Scientist: The target is a PEP-CTERM protein-sorting domain-containing protein from Pseudoduganella.
Target sequence: MTKLSSSRTAAPPGRRIRSGIGLLACAAVLASAATPPAQAATIGFDNVSNIVTPALPADSPLYNGGDRFTTDRFLAVVADSAFAQSFPDYEPGLAGAVVGAQQWSACTFLACPFGETSYYAGVNDGSLTLSREDGSAFRLSALTYAGIGPESEEGAAHSMGQLRLWGTTAAGSVITATADLPELHAWADWTLDNAFAGTSLTSLRIDACAYTAAGACLNDGTLLNASQFAVGTLSVSAVPEPSALAMLAGGLALLGAASRTRRLRNGGRA
Starting nanobody, the binder, numbered straight along the chain: DVQLQESGGGLVQAGGSLRLSCAASGSFSRFLIVGWWRQAPGKEREFVARIIGMSSTGLADSVKGRFTISIDSAENTLALQMNRLKPEDTAVYYCFAIRWDDYWGQGTQVTVSS

The predicted pose of the binder on its target:
Amino acid sequence: MTKLSSSRTAAPPGRRIRSGIGLLACAAVLASAATPPAQAATIGFDNVSNIVTPALPADSPLYNGGDRFTTDRFLAVVADSAFAQSFPDYEPGLAGAVVGAQQWSACTFLACPFGETSYYAGVNDGSLTLSREDGSAFRLSALTYAGIGPESEEGAAHSMGQLRLWGTTAAGSVITATADLPELHAWADWTLDNAFAGTSLTSLRIDACAYTAAGACLNDGTLLNASQFAVGTLSVSAVPEPSALAMLAGGLALLGAASRTRRLRNGGRA
Amino acid sequence: DVQLQESGGGLVQAGGSLRLSCAASGSFSRFLIVGWWRQAPGKEREFVARIIGMSSTGLADSVKGRFTISIDSAENTLALQMNRLKPEDTAVYYCFAIRWDDYWGQGTQVTVSS
Repeated sequence: MTKLSSSRTAAPPGRRIRSGIGLLACAAVLASAATPPAQAATIGFDNVSNIVTPALPADSPLYNGGDRFTTDRFLAVVADSAFAQSFPDYEPGLAGAVVGAQQWSACTFLACPFGETSYYAGVNDGSLTLSREDGSAFRLSALTYAGIGPESEEGAAHSMGQLRLWGTTAAGSVITATADLPELHAWADWTLDNAFAGTSLTSLRIDACAYTAAGACLNDGTLLNASQFAVGTLSVSAVPEPSALAMLAGGLALLGAASRTRRLRNGGRA
Repeated sequence: DVQLQESGGGLVQAGGSLRLSCAASGSFSRFLIVGWWRQAPGKEREFVARIIGMSSTGLADSVKGRFTISIDSAENTLALQMNRLKPEDTAVYYCFAIRWDDYWGQGTQVTVSS
């Protein structure tokens, strides 16, 4: 029974043995701790802040191209249409509004959606680009949206155009999705397919296009400023930083392998 | 602030024509909707014509085929061409423009004699 006592005193590398065992236990715990489901959150337009509108009053509900605001921890950047920006004498024009309980005078001549919360209206072929304030990735699973168009088109049997989504990934690639705008005054729910919803984005651009009589959906100046849209809410989720988890797990595994390798070399010579 | 100023009103015989103009203190591209309303004595203001997004025109039924609305981008003026005028067209004509709130000119009198 005394054969083990003297080898125990020669184990000042017990920290290395415990480090090796602890590294294996930590690696096993990290490997068994699968990434938790992303927590869903909602982006709306009821609580906009950090408004930057250089040519408009600070409390304006209107946005010119280049203006920006924050909503629900997302940076929102407004842009004029690409067609408007293509002119050498381009100056920022009206491209959007946050429409709340107070009636917008434009809705006298535009069929605006009816809503209980504020929404973002894109107008004059403009776009809205969303990104997280901290620059981290997110996923988009769903949104609510509506068309905005001339009151003379109320009751038309055809959609006036499409909402268009342009998601940019961390690798710089762009994925897209489109959906017909619903009939005027109506809200639609759009649940994105698994391919789009499963893709991690660094930014999301939203605009619309308008149908020609021939059925093409354009936002290139051919149907100048015919593309209006409304977005009510977006369902998003945070994306955990997998490279940090992978680097931590890889580092622990390398430390454990080095400890085992040194122990094997020492034991084989002993 | 936006300032709108109408011109071109006056007296004309029935069947005649007038062209109204509206000048703005800023570019019309800064607005979503521009157009014309009118108010006859003792009546409520009524819609005449509008342009949405500098491109989509619409006219009241009572003036379709007789009136034309346009923007001269080089002169930055909104125009209302009124042809085949009738005594019922007698009114003060107002230029209007919308971003969030409506902006109105002071009006120009059009009188059509029979």
The structures and the verdicts on binding here are all computed, and no experiment stands behind them. The first edit is Gly53Thr, in the binder's CDR2. What does Gly53 do, and how does the mutant fare?

Colleague: Gly53 uses its backbone to hydrogen-bond the target's Asn225. The mutant is a poorer predicted binder, so the template stays as it is. Thr53 still reaches Asn225, now with a side-chain hydrogen bond to that residue's backbone and some packing. The likely problem is the added bulk, in a spot where glycine has no side chain to accommodate.

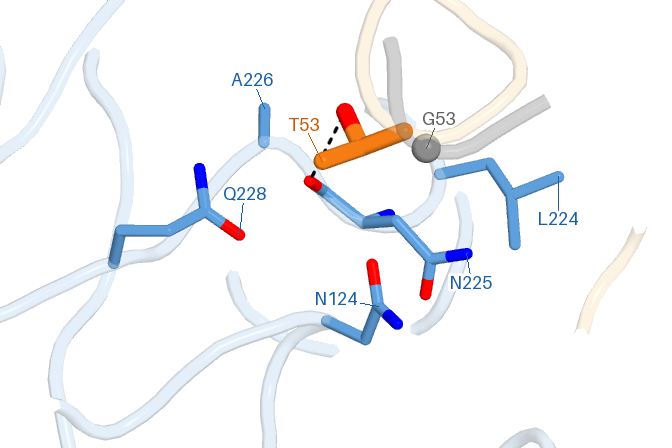
Gly53Thr, with the old side chain in gray, the new one in orange and target residues, including Leu224, Asn225 and Gln228, in blue. Dashes in these pictures mark polar contacts in a single prediction; a bond that most other predictions lack is treated as absent in the text.

Scientist: Next is Ile33Val in CDR1, which trims one hydrophobic side chain to a smaller one. What is Ile33 touching?

Colleague: Ile33 lies against the target's Ala106, Phe109 and Leu110. The edit is predicted to be advantageous, and Val33 joins the template. Oddly, Val33 keeps only the Phe109 contact, so the contact list doesn't explain the gain. A slimmer side chain may simply relieve crowding.

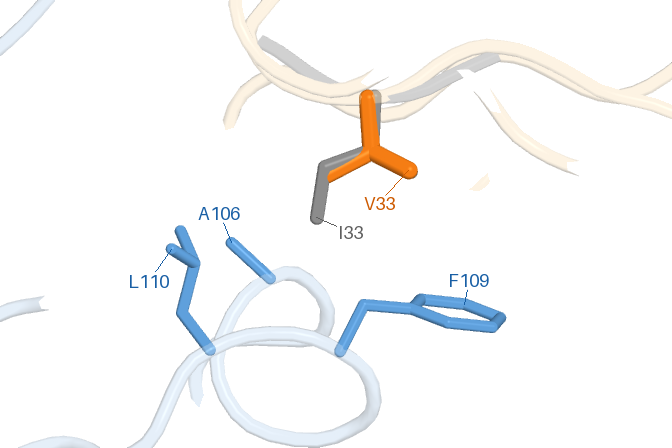
Ile33Val beside the target's Ala106, Phe109 and Leu110.

Scientist: On the Val33 template, two CDR2 edits come together: Ile52Asp and Met54Trp.

Colleague: Ile52 nestles among the target's Phe109, Leu110 and Pro150, while Met54 only grazes Leu224 and Asn225. The pair is computed to be strongly unfavorable, and the template is unchanged. The mutant has no reliably predicted placement, so there are no new contacts to read. A charged aspartate probably suits that hydrophobic patch badly, but the tryptophan's share can't be separated out.

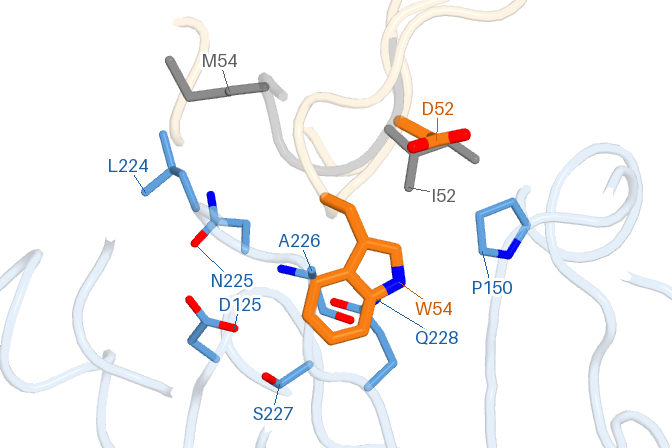
Ile52Asp and Met54Trp, laid onto the earlier design's pose, near target residues including Pro150, Leu224 and Asn225.

Scientist: Gly53 comes up again, this time as Gly53Arg with Ser55Thr, also in CDR2.

Colleague: Gly53 still makes its backbone bond to the target's Asn225. Ser55 packs against Leu224 and uses its side chain to hydrogen-bond that residue's backbone. Together, the edits are predicted to be severely damaging, and the template holds. Neither new residue is placed with confidence. As with threonine at 53, bulk is a plausible culprit, though Ser55Thr may contribute.

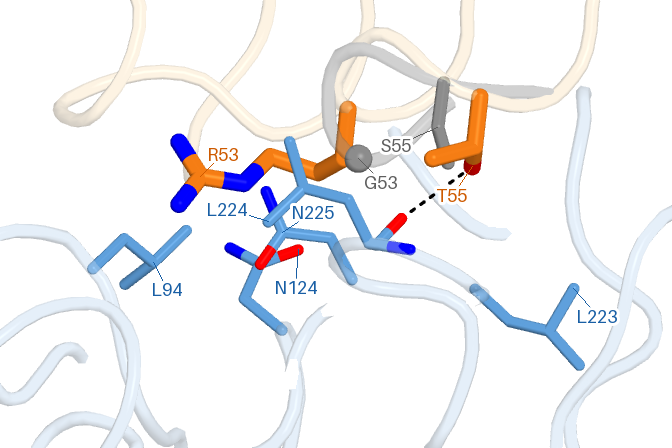
Gly53Arg and Ser55Thr near target residues including Asn124, Leu224 and Asn225.

Scientist: What about Ile52Leu alone? It keeps the side chain hydrophobic and about the same size.

Colleague: Ile52 starts from the same three neighbors: the target's Phe109, Leu110 and Pro150. Even so, this mutant is a far poorer predicted binder and isn't adopted. Leu52 keeps Leu110 and Pro150 but loses Phe109. Elsewhere, the binder's Arg30 gains a hydrogen bond to the backbone of the target's Pro92, which evidently doesn't compensate. The shape of the side chain seems to matter here, not just its oiliness.

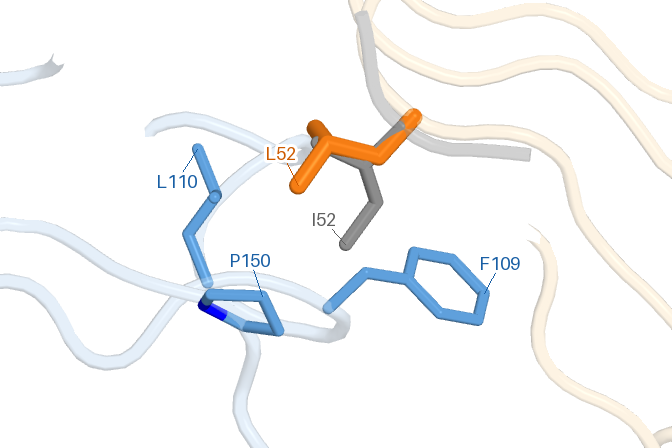
Ile52Leu beside the target's Phe109, Leu110 and Pro150.

Scientist: Now a pair from separate loops: Ser29Gly in CDR1 and Phe96Arg in CDR3.

Colleague: Ser29 shares a backbone-to-backbone hydrogen bond with the target's Leu94, and Phe96 packs against Phe109. The pair is predicted to diminish binding sharply, so both edits are dropped. Gly29 no longer makes its bond. Arg96 still touches Phe109, but the binder's Phe47 and Arg50 both lose their contact with it. Swapping an aromatic ring for a charged chain may disturb that cluster, though the two edits aren't tested apart.

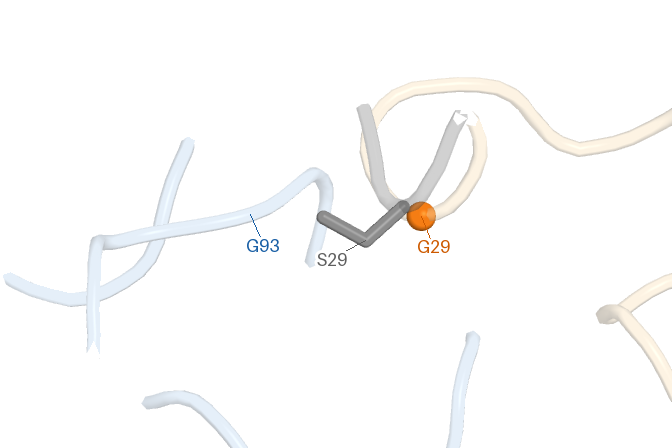
Ser29Gly near the target's Gly93.

Scientist: Further along CDR3, Trp100Ser is paired with Asp102Asn.

Colleague: Trp100 covers the target's Pro61, Leu62, Val99 and Trp104, and its backbone hydrogen-bonds Ser105. Asp102 merely brushes Ser105. Losing both residues is computed to be highly unfavorable, and the template keeps them. The mutant's interface isn't confidently modelled. Serine is far too small to replace that broad aromatic surface, which is the likelier cause, but Asp102Asn also removes a charge.

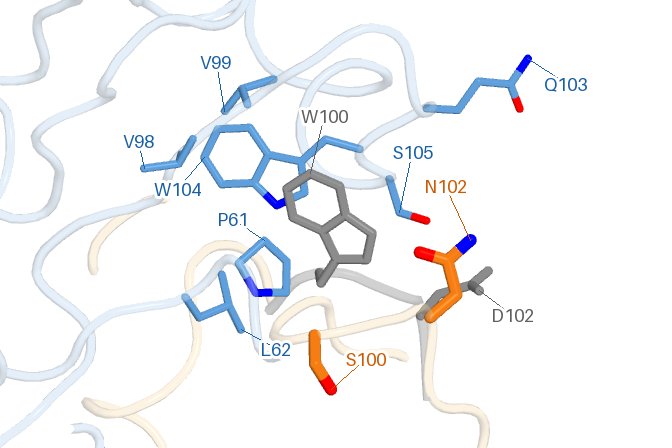
Trp100Ser and Asp102Asn, laid onto the earlier design's pose, near target residues including Leu62, Trp104 and Ser105.

Scientist: Arg99Ile sits right next to that tryptophan. What does Arg99 contribute?

Colleague: Its side chain lies on the target's Leu62, and its backbone hydrogen-bonds Trp104. The mutant is a poorer predicted binder, and Arg99 stays. Yet Ile99 keeps both interactions and adds Leu94, so the contacts don't account for the drop. Perhaps this position prefers a polar side chain.

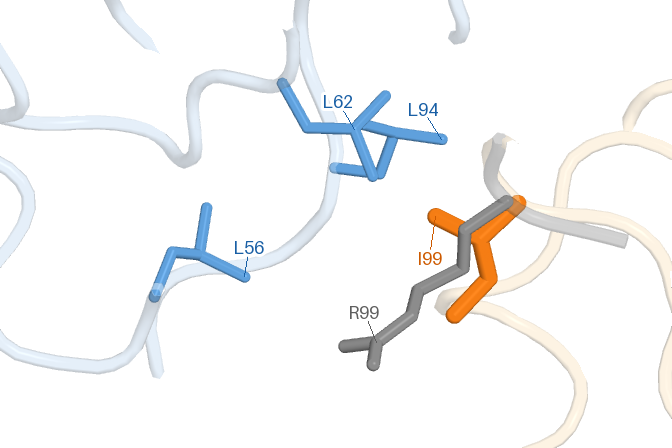
Arg99Ile near the target's Leu56, Leu62 and Leu94.

Scientist: Next, Arg50Leu in CDR2 comes with Asp101Asn in CDR3.

Colleague: Arg50 packs against the target's Phe109, while Asp101 makes only slight contact with Ser105. This mutant is predicted to be a much weaker binder, and the template stands. Neither replacement has a dependable position in the model. Each edit removes a charge, which may be what hurts, but nothing here shows which one matters more.

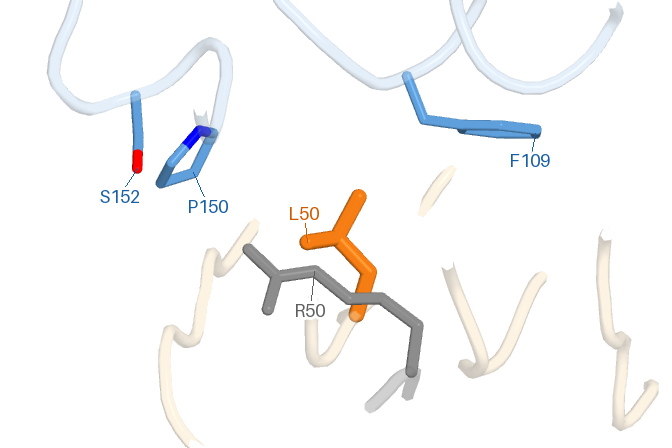
Arg50Leu near the target's Phe109, Pro150 and Ser152.

Scientist: Position 99 returns as Arg99Asn, together with Met54Leu in CDR2.

Colleague: Arg99 has the Leu62 and Trp104 interactions already described, and Met54 lightly touches the target's Leu224 and Asn225. The pair is predicted to boost binding, so Leu54 and Asn99 join Val33 in the template. Both new residues keep their predecessors' contacts. Nearby, the binder's Asp102 gains a hydrogen bond to the target's Ser105, while Trp100 loses its backbone bonds to that residue. Asn99 is compact and polar, which fits the idea from Arg99Ile, but Leu54 could equally be responsible.

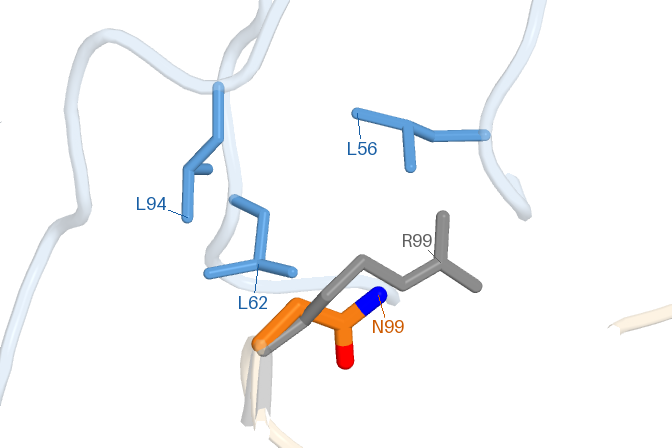
Arg99Asn near the target's Leu56, Leu62 and Leu94.

Scientist: With that template, what does Ile52Val do? It is a small trim.

Colleague: Ile52 still contacts the target's Phe109, Leu110 and Pro150. The trim is computed to be unfavorable, and isoleucine remains. Val52 holds on to Leu110 alone. Trp100 regains a backbone hydrogen bond to Ser105, but that isn't enough to offset the change. The shorter side chain probably leaves the patch underfilled.

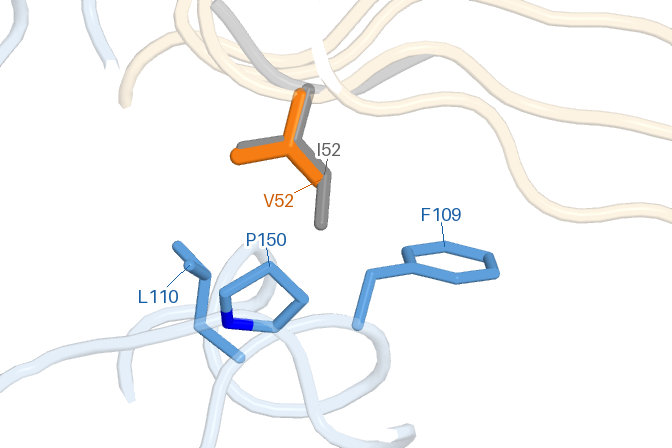
Ile52Val beside the target's Phe109, Leu110 and Pro150.

Scientist: And Ile52Leu again, now that Leu54 and Asn99 are in place?

Colleague: The isoleucine's neighbors are the same as before. Leucine is again predicted to be damaging, though less drastically than on the earlier template, and it isn't kept. Once more Leu52 retains Leu110 and Pro150 and misses Phe109, which supports the same inference about shape.

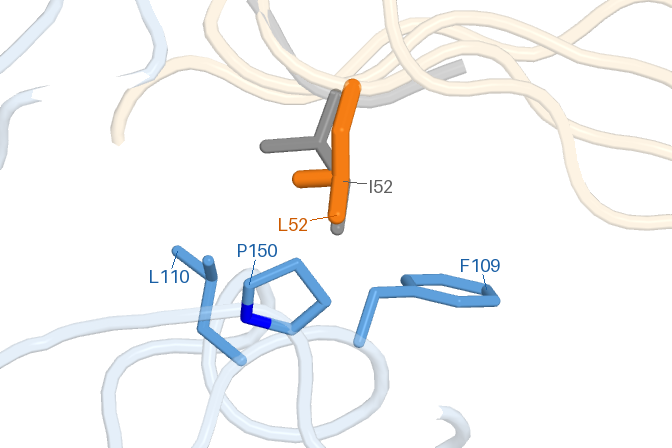
Ile52Leu, on the later template, beside the target's Phe109, Leu110 and Pro150.

Scientist: Next come Phe31Tyr in CDR1 and Trp100Arg in CDR3.

Colleague: Phe31 makes only marginal contact with the target's Leu94 and Asn124. Trp100 spreads over Pro61, Leu62, Val99 and Trp104. The double mutant is a far poorer predicted binder, and neither edit is carried forward. No trustworthy placement emerges for either residue. Arginine is long but charged and not aromatic, so it probably can't stand in for tryptophan on this largely hydrophobic surface. The tyrosine's effect remains unknown.

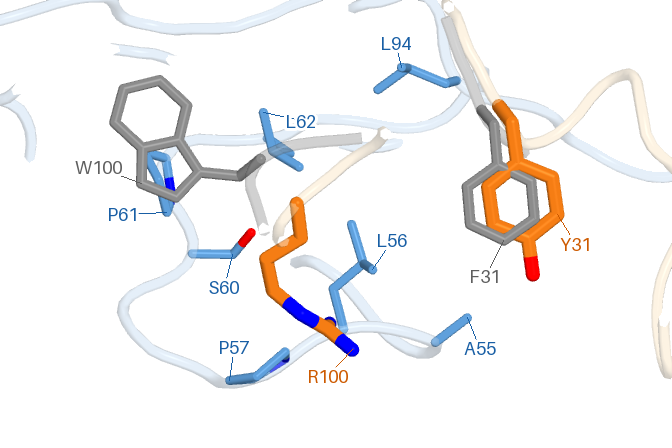
Phe31Tyr and Trp100Arg near target residues including Pro61, Leu62 and Leu94.

Scientist: Back in CDR2, Ser56Asp is combined with Gly58Phe. Do the original residues do much?

Colleague: Very little: Ser56 skims the target's Pro150, and Gly58 has no steady contact. The pair is predicted to be advantageous, so Asp56 and Phe58 enter the template. Phe58 now packs against Ser152, while Asp56 touches Pro150 as lightly as serine does. Trp100 also regains its backbone-to-backbone hydrogen bond with Ser105. The new aromatic surface is a reasonable explanation, but the aspartate isn't tested separately.

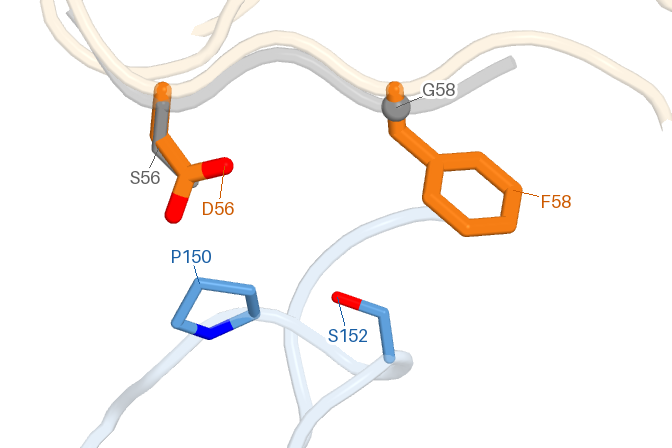
Ser56Asp and Gly58Phe near the target's Pro150 and Ser152.

Scientist: Last, Ile52Tyr with Leu54Val, both in CDR2.

Colleague: Ile52 has its usual three partners, and Leu54 sits loosely by the target's Leu224 and Asn225. The mutant is predicted to bind far less well, so the template stays. Tyr52 actually gains plenty: packing on Gly149 and Gln228, plus side-chain hydrogen bonds to Gln228 and the backbone of Ile148. Val54 packs on Leu224. But Tyr52 and Arg50 both lose Phe109, and Gly53 and Ser55 lose their hydrogen bonds to Asn225 and Leu224. The larger, polar tyrosine probably displaces more than it adds.

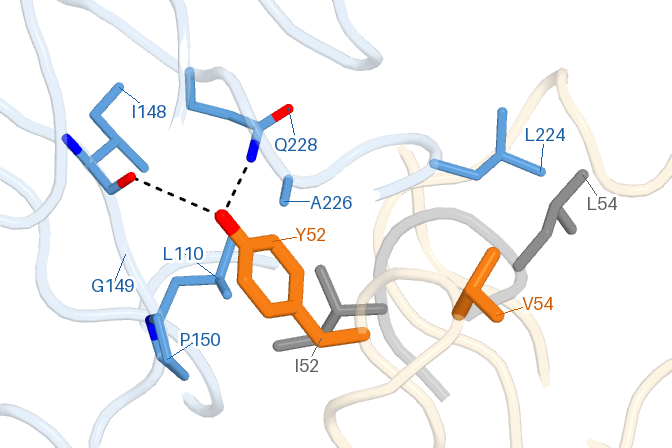
Ile52Tyr and Leu54Val near target residues including Leu110, Ile148, Pro150 and Gln228.

Scientist: So which design comes out on top?

Colleague: The template carrying Ile33Val, Met54Leu, Ser56Asp, Gly58Phe and Arg99Asn. It is a far better predicted binder than the starting nanobody, with a confidently modelled interface.
Final design: DVQLQESGGGLVQAGGSLRLSCAASGSFSRFLVVGWWRQAPGKEREFVARIIGLSDTFLADSVKGRFTISIDSAENTLALQMNRLKPEDTAVYYCFAINWDDYWGQGTQVTVSS

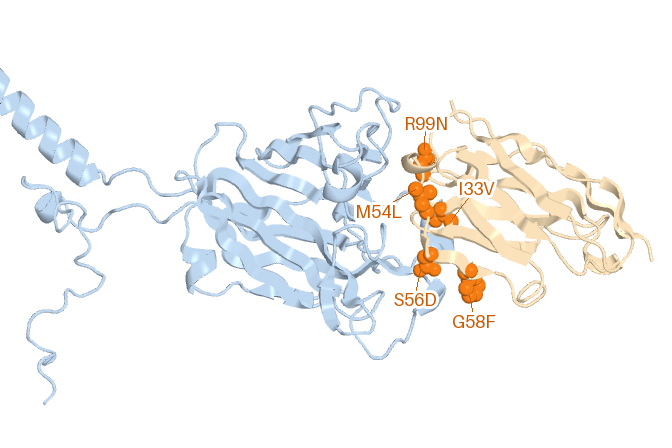
The whole final complex, with the target in pale blue, the binder in pale orange and the side chains that differ from the start as orange spheres.

Scientist: What does this target want from a binder, then?

Colleague: The predictions favor hydrophobic side chains around the target's Phe109. Isoleucine at 52 is the clearest case: aspartate, leucine, valine and tyrosine all fare worse there, though aspartate and tyrosine arrive with other edits. Valine at 33 beats isoleucine. Phe96 and Arg50 also contact Phe109 and are best kept, although each is replaced only as part of a pair.

At 100, a broad aromatic tryptophan suits the surface around Leu62 and Trp104; serine and arginine both fail in pairs. At 53, glycine is favored, with its backbone bonding Asn225, and bulk is best avoided. Ser55 beside it is worth keeping for its bond to Leu224, with less certainty. Asparagine at 99 and phenylalanine at 58 look useful, but their gains are shared with Leu54 and Asp56.

The broader caution is to avoid charge or misfit in the hydrophobic patch, and not to judge an edit by the contacts it adds: Tyr52 gains several and is still predicted to be much worse.